# Substitutions in a nanobody against an MmcQ/YjbR family protein

The nanobody covers a surface of helices, loops and a strand on its target, a putative DNA-binding protein of the MmcQ/YjbR family. Acidic residues and lysines lie there alongside a nonpolar patch. Every binding outcome here, like every structure, comes from prediction rather than measurement.

Target sequence: MSVEEIQNICRQLPTVTEDIKWGHDLVFSVGEKMFCVVGLDQSPTTASFKVRDDEFEEISNSPGFKPAPYVARYKWVLIEDVNKMKKADWEKYLLQSYELVKNKLPLKVRK

Starting binder: QVQLQESGGGLVQPGGSLRLSCAASGTIFRLKSMGWYRQAPGKERELVASITSGGLSVYAESVEGRFTISRDNVKNTLYLQMNSLKPEDTAMYYCRDINSSSWGQGTQVTVSS

Predicted complex (target, then binder):
Amino acid sequence: MSVEEIQNICRQLPTVTEDIKWGHDLVFSVGEKMFCVVGLDQSPTTASFKVRDDEFEEISNSPGFKPAPYVARYKWVLIEDVNKMKKADWEKYLLQSYELVKNKLPLKVRK
Amino acid sequence: QVQLQESGGGLVQPGGSLRLSCAASGTIFRLKSMGWYRQAPGKERELVASITSGGLSVYAESVEGRFTISRDNVKNTLYLQMNSLKPEDTAMYYCRDINSSSWGQGTQVTVSS
């Protein structure tokens, strides 16, 4: 799984914006709220995204995952190597993170 | 108490395929993150693949693209499809809950010419 493949998945979602933040992180947002962060300066490349409340503990404790720094209280996980997860799972979990973030936006902004 | 029984091992030529099964008894299998581990002679046990209760899977680099972990929460069964087998895949294979401290008997996989 490459950074370009992650970009391609995120760019297919409605109203997604992307930006470089903190000098080194590729950040994907909906309604100006982040839903995916890619650590471009990490080797191997890392990524973080939001998961459901009921799966956060399980995924955070899974091999190759940990609670995402600074945002774990919002149920974000970090994958320590983007190559450890299959493309189909990336498609599923990036869509899920996008929807979780989008569904918390004020109704006016969701459109 | 959860009981796990591995099966499906055997002798296979390089390039061949095997499908391992792990039958679980107990009502909580569907709630557990499960894994396949292996131990070759003289080596430590290593994680081969894991799968969460919701189906998120992770693979060791050495088996990525060749092995597929899956689960059937109705039958309480964990699977490992092993394709393109190599001699270095020879090991005793174990299934378990990734948070458990106990190990079963395992099933032997031997890949030799």

Numbering is sequential along each chain, without an antibody scheme. At the start, binder S33 and S53 hydrogen-bond to target E58, while binder L47, S50 and I98 rest against target P63. Binder L56 meets target F65, M85, D89 and Y93, and backbone hydrogen bonds link binder G54 and S57 to target K92 and D89, respectively. This design is the first lead, and each step alters the current lead and is compared with it.

Step 1. Predicted binding after V58Q is far weaker. In CDR2, V58 lies against target F65, whereas the glutamine variant cannot be placed reliably. A polar amide is probably a poor partner for that aromatic ring.

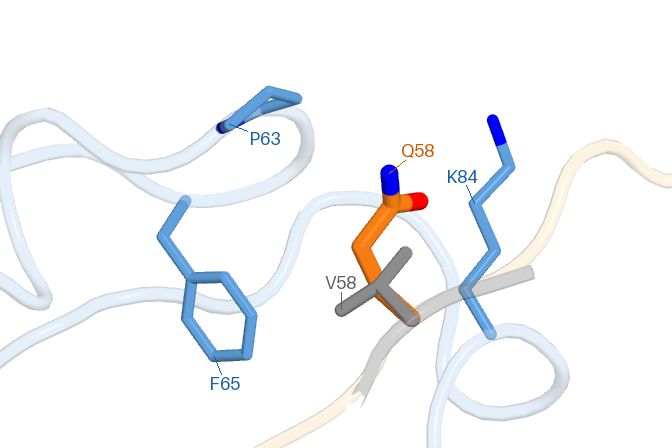
V58Q near target P63, F65 and K84, with the old side chain gray, the new one orange and target residues blue. The close-ups each come from a single predicted structure, whose polar contacts are dashed; a bond that most other predictions lack is treated as absent in the text.

Step 2. There is reason to expect that S33T makes binding stronger. This CDR1 position hydrogen-bonds to target E58 with either residue. Threonine's added methyl may steady the hydroxyl, though the contacts do not explain the gain. S33T is carried forward.

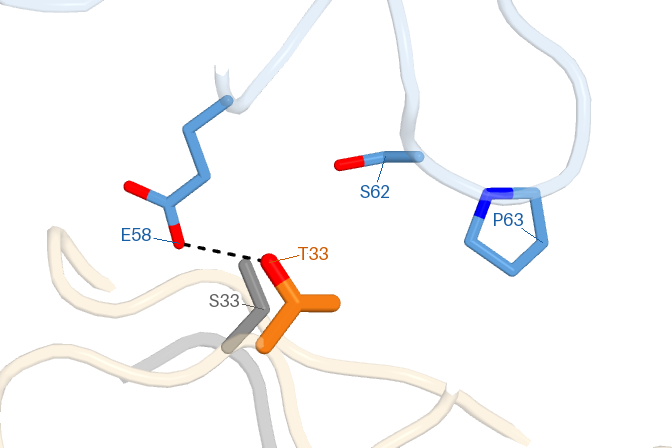
S33T beside target E58, S62 and P63.

Step 3. With G55S and Y59M, the binder is predicted to perform about like the current lead. CDR2 position 55 only grazes target D89 either way. Methionine gives up the tyrosine's packing against target K86 but keeps the backbone hydrogen bond to target K84, suggesting that the ring is dispensable. Neither substitution is kept.

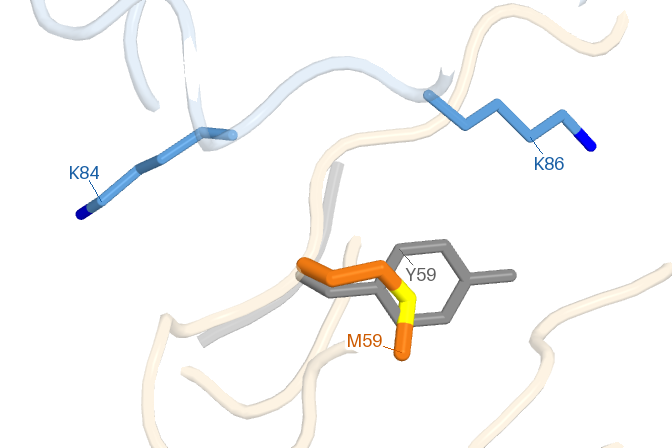
Y59M with target K84 and K86.

Step 4. Modelling T33N with Y59I suggests poorer binding. Asparagine still touches target E58 but hydrogen-bonds to target S62 instead. The new isoleucine keeps the backbone bond to target K84 and loses target K86, while binder E61 comes near the like-charged target D81. The lost E58 bond or charge repulsion could contribute, but neither is isolated.

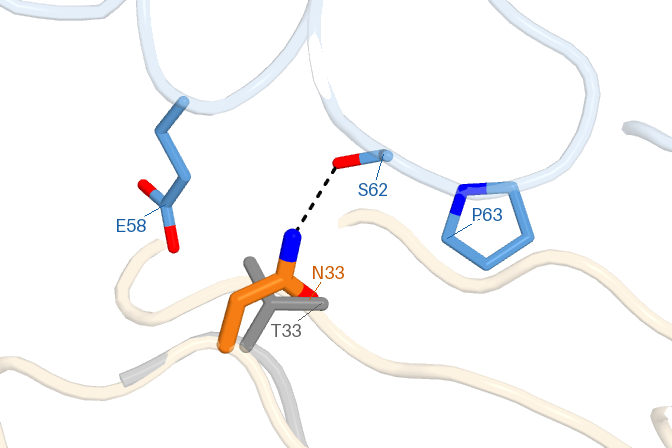
T33N near target E58, S62 and P63.

Step 5. The model suggests that T33A with V58G leaves affinity far lower than before. No dependable binding arrangement emerges. Alanine lacks the hydroxyl that bonds to target E58, and glycine has no side chain to replace valine against target F65 and K84. Either loss may matter.

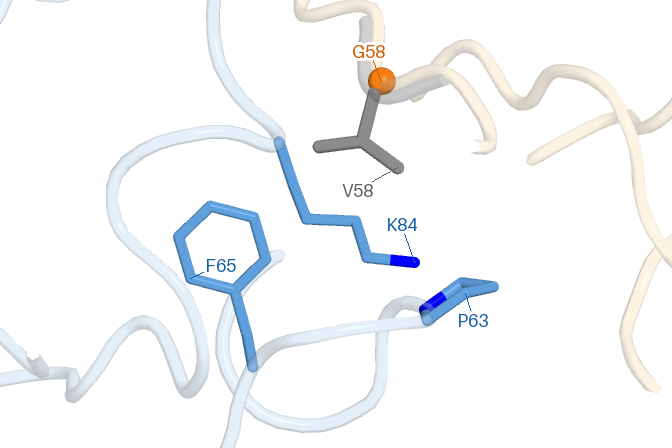
V58G overlaid on the earlier design's pose, with target P63, F65 and K84.

Step 6. The computed outcome of K32R is no real change in binding. Lysine and arginine both merely brush target E58, so exchanging one positive side chain for another appears to add little. The current lead keeps K32.

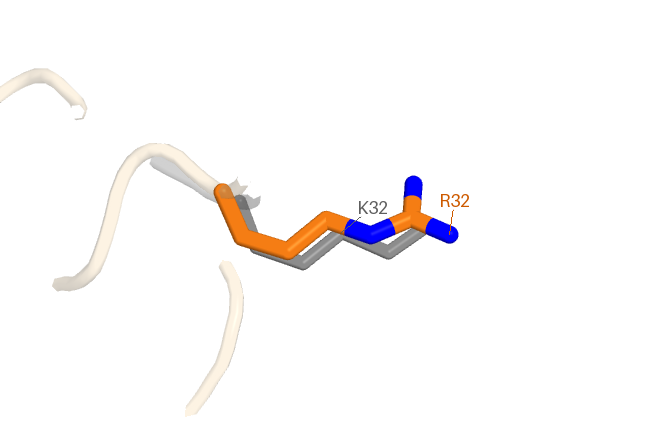
K32R, with no target residue close enough to be drawn.

Step 7. Binding after G55A and L56D is predicted to be far weaker. G55 is marginal to the interface, but L56 nestles among target I59, F65, M85, D89 and Y93. The variant's placement is uncertain. Aspartate would put a negative charge in a mostly nonpolar site beside an acid, a plausible cause, although the alanine may also contribute.

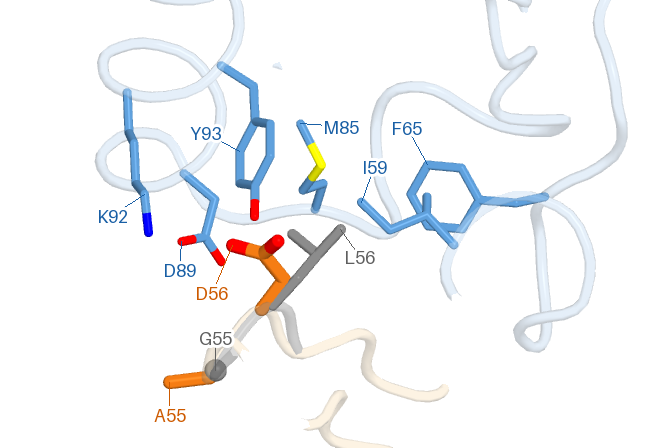
L56D and G55A overlaid on the earlier design's pose, with target I59, F65, M85, D89, K92 and Y93.

Step 8. There is reason to expect that T33D with S50Y makes binding much weaker. In the current lead, T33 bonds to target E58 and S50 sits against target P63; the variant yields no trustworthy complex. Aspartate may repel the glutamate, and tyrosine may crowd the proline.

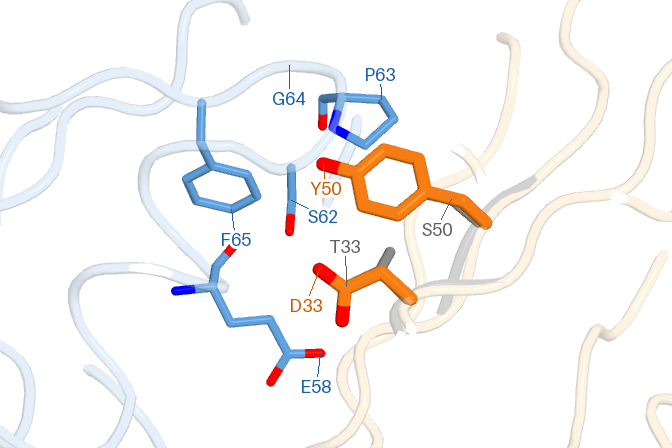
T33D and S50Y overlaid on the earlier design's pose, near target E58, S62, P63 and F65.

Step 9. With L31V and I98F, the binder is predicted to outperform the current lead by a wide margin. Position 31 loses its faint contact with target E58, while F98 in CDR3 takes over the packing against target P63. Binder K32 now packs against target E58, and binder T33 gains a backbone hydrogen bond to it and a bond to target S62. Aromatic rings pair well with proline, and the smaller valine may let CDR1 settle, but their shares are unknown. Both substitutions join S33T in the current lead.

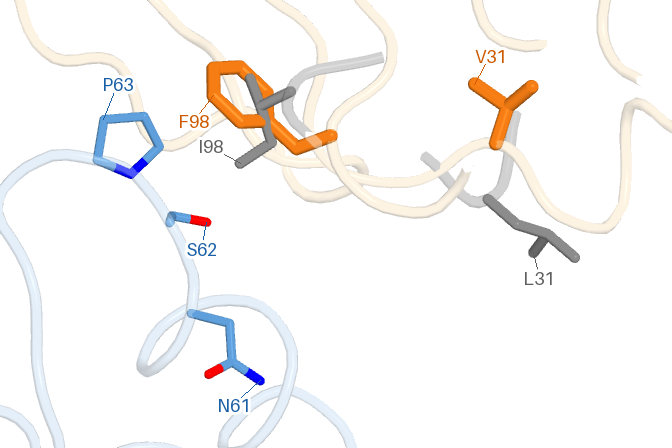
I98F and L31V, with target N61, S62 and P63.

Step 10. Modelling T33N alone suggests much poorer binding. Asparagine keeps the backbone bond to target E58 and both bonds to and packs against target S62, but the side-chain bond to E58 disappears. As in step 4, a bond to the serine apparently cannot replace it.

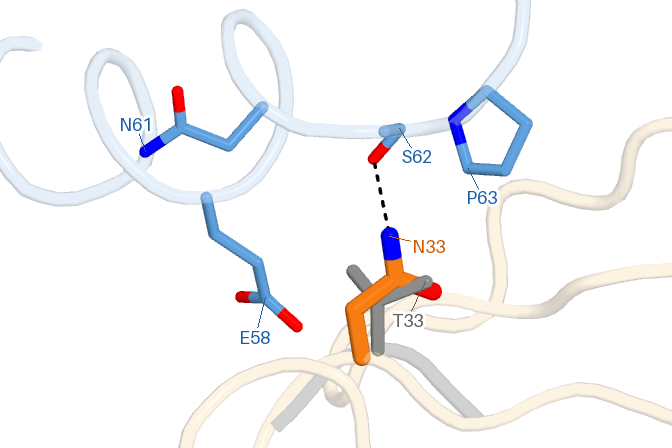
T33N among target E58, N61, S62 and P63.

Step 11. The model suggests that S50F with F98P leaves affinity far lower. Both positions still touch target P63, and F50 also reaches target S62 and F65. However, binder L56 loses target I59, and binder S57 loses both hydrogen bonds to target D89. Bulk at 50 may displace CDR2, while proline may reshape CDR3.

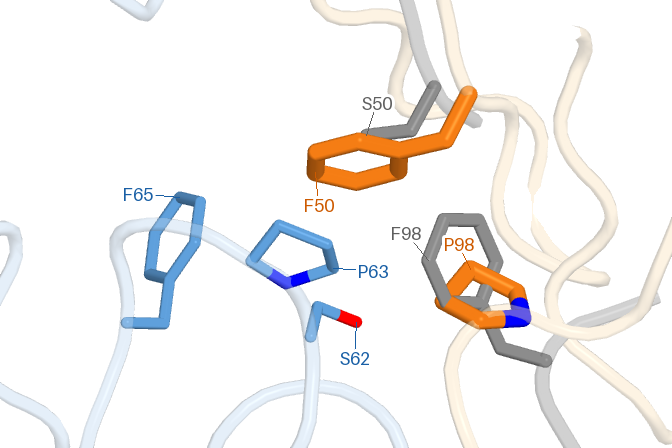
S50F and F98P beside target S62, P63 and F65.

Step 12. The predicted outcome of T52D is a large loss of binding. Binder T52 rests against target E58, and with aspartate the binder finds no reliable position. Repulsion between neighboring carboxylates is the likely reason.

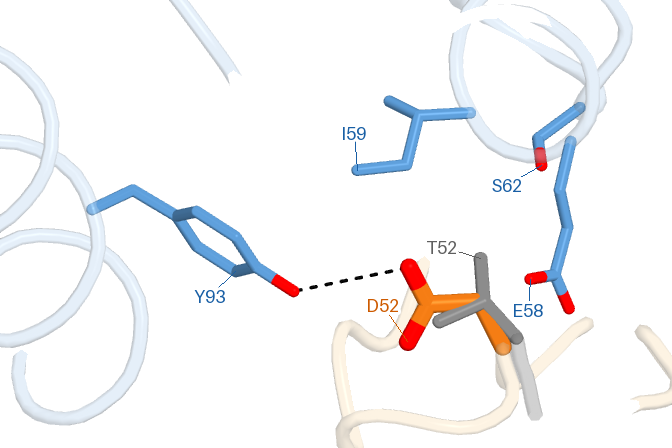
T52D with target E58, I59, S62 and Y93.

Step 13. Computed binding after S57W is far weaker. Serine holds target D89 through both its backbone and its hydroxyl. Tryptophan loses both bonds and leans on target K86, which seems poor compensation.

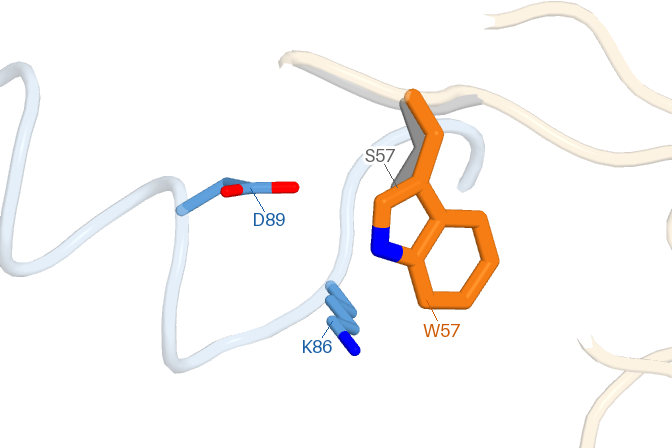
S57W near target K86 and D89.

Step 14. S53T with L56F is expected to make binding much weaker. T53 preserves both bonds to target E58 and adds packing, while F56 keeps the nonpolar partners but loses target D89. Binder S57 also loses its D89 bonds, and binder T33 its bond to target S62. Added bulk at either position may shift the loops out of alignment.

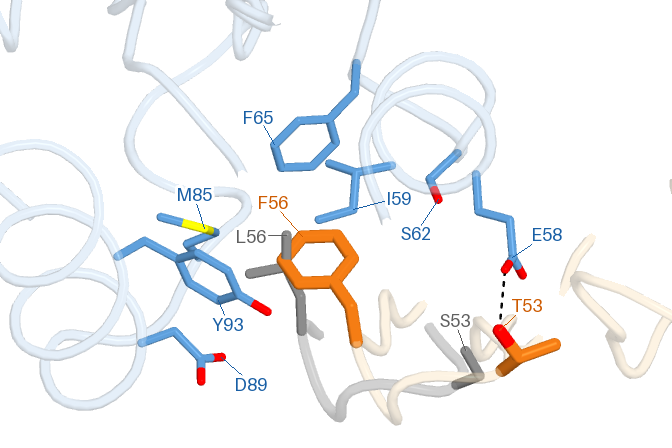
L56F and S53T among target E58, I59, S62, F65, M85, D89 and Y93.

Step 15. With S50V, the binder is predicted to fall far short of the current lead. Both residues pack against target P63, so the contacts offer no explanation. Together with steps 8 and 11, the result suggests little room for anything larger than serine.

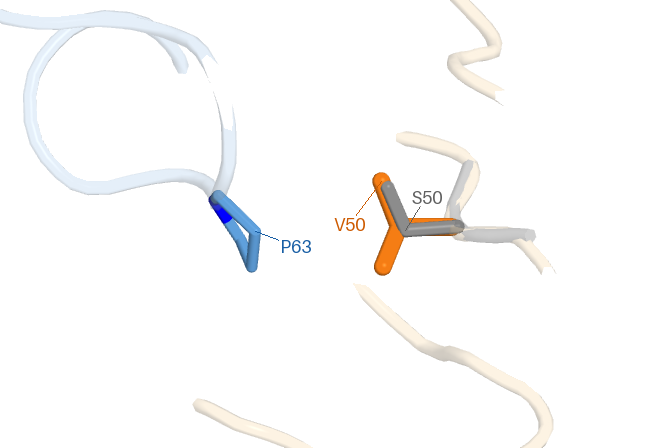
S50V beside target P63.

Step 16. Modelling L56I with Y59L suggests poorer binding. I56 retains target I59, F65, M85 and Y93 but loses D89, and binder L59 lacks the backbone bond to target K84. Binder S57 loses its side-chain bond to D89, and binder V58 leaves F65. Shape, as well as hydrophobicity, seems to matter along CDR2.

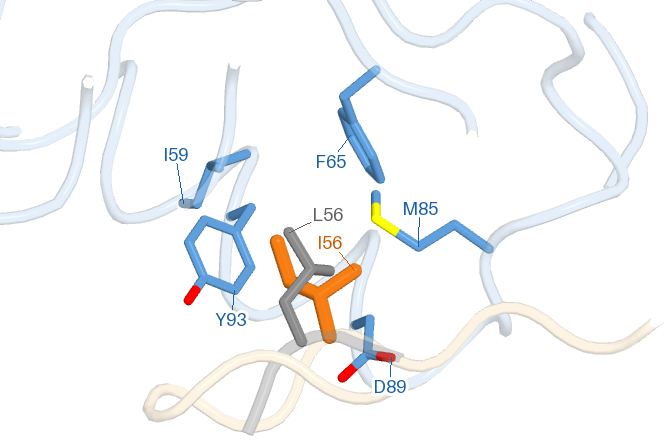
L56I with target I59, F65, M85, D89 and Y93.

Step 17. The model suggests that G55L with S57F leaves affinity much lower. Position 55 remains marginal, while F57 only skims target K84, M85 and D89, forfeiting both D89 bonds. Binder V58 loses target F65, and binder Y59 loses its backbone bond to K84. This echoes the aromatic substitution in step 13, though G55L may share responsibility.

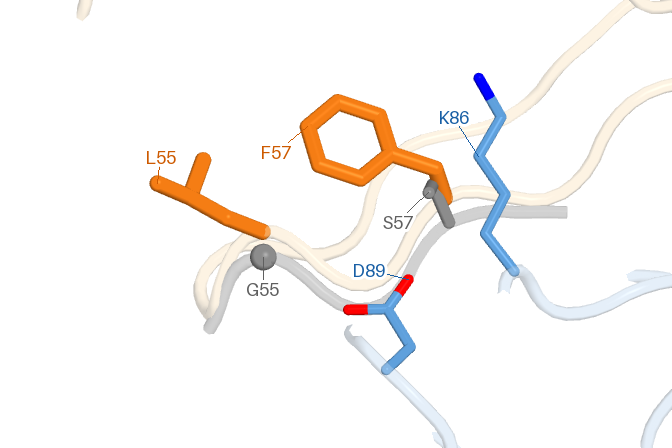
S57F and G55L near target K86 and D89.

Step 18. The expected outcome of K32H with S57K is a loss of binding. H32 scarcely reaches target E58, and binder T33 loses its backbone bond to that residue and its bond to target S62. Despite its complementary charge, K57 keeps only the backbone bond to target D89. Both loops lose contacts, so either substitution could be responsible.

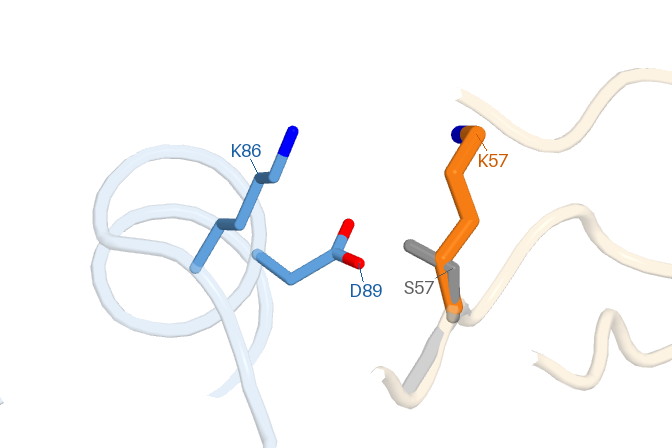
S57K beside target K86 and D89.

The best design overall comes from step 9 and carries L31V, S33T and I98F. It is predicted to bind far better than the starting nanobody, with a confidently modelled interface.

Final binder: QVQLQESGGGLVQPGGSLRLSCAASGTIFRVKTMGWYRQAPGKERELVASITSGGLSVYAESVEGRFTISRDNVKNTLYLQMNSLKPEDTAMYYCRDFNSSSWGQGTQVTVSS

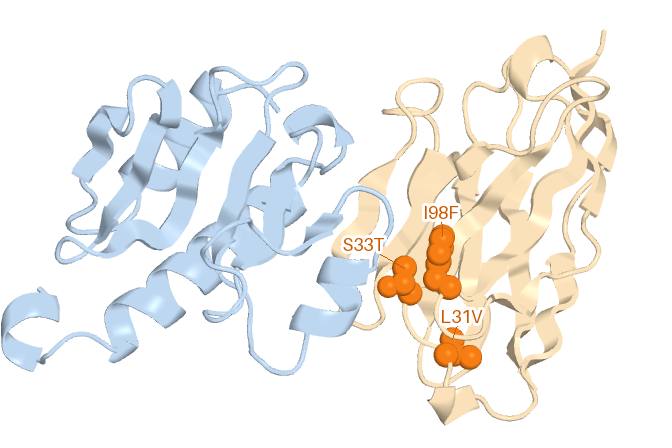
The whole final complex, with the target pale blue, the binder pale orange and side chains that differ from the start as orange spheres.

Against this target, the predictions favor small hydroxyl side chains facing the acids: binder T33, T52 and S53 at target E58, and binder S57 at target D89. They favor leucine at binder 56 and valine at binder 58 on the nonpolar patch around target F65. Target P63 is best served by a small serine at binder 50 and phenylalanine at binder 98, the latter supported only in combination with V31. Binder positions 32, 55 and 59 appear to tolerate some change, in variants that preserve the backbone bond to target K84.

The predictions disfavor aspartate near the target's acids, asparagine at binder 33, glutamine at binder 58 and larger side chains at binder 50 or 57. New packing does not appear to repay the loss of hydrogen bonds to target E58 and D89.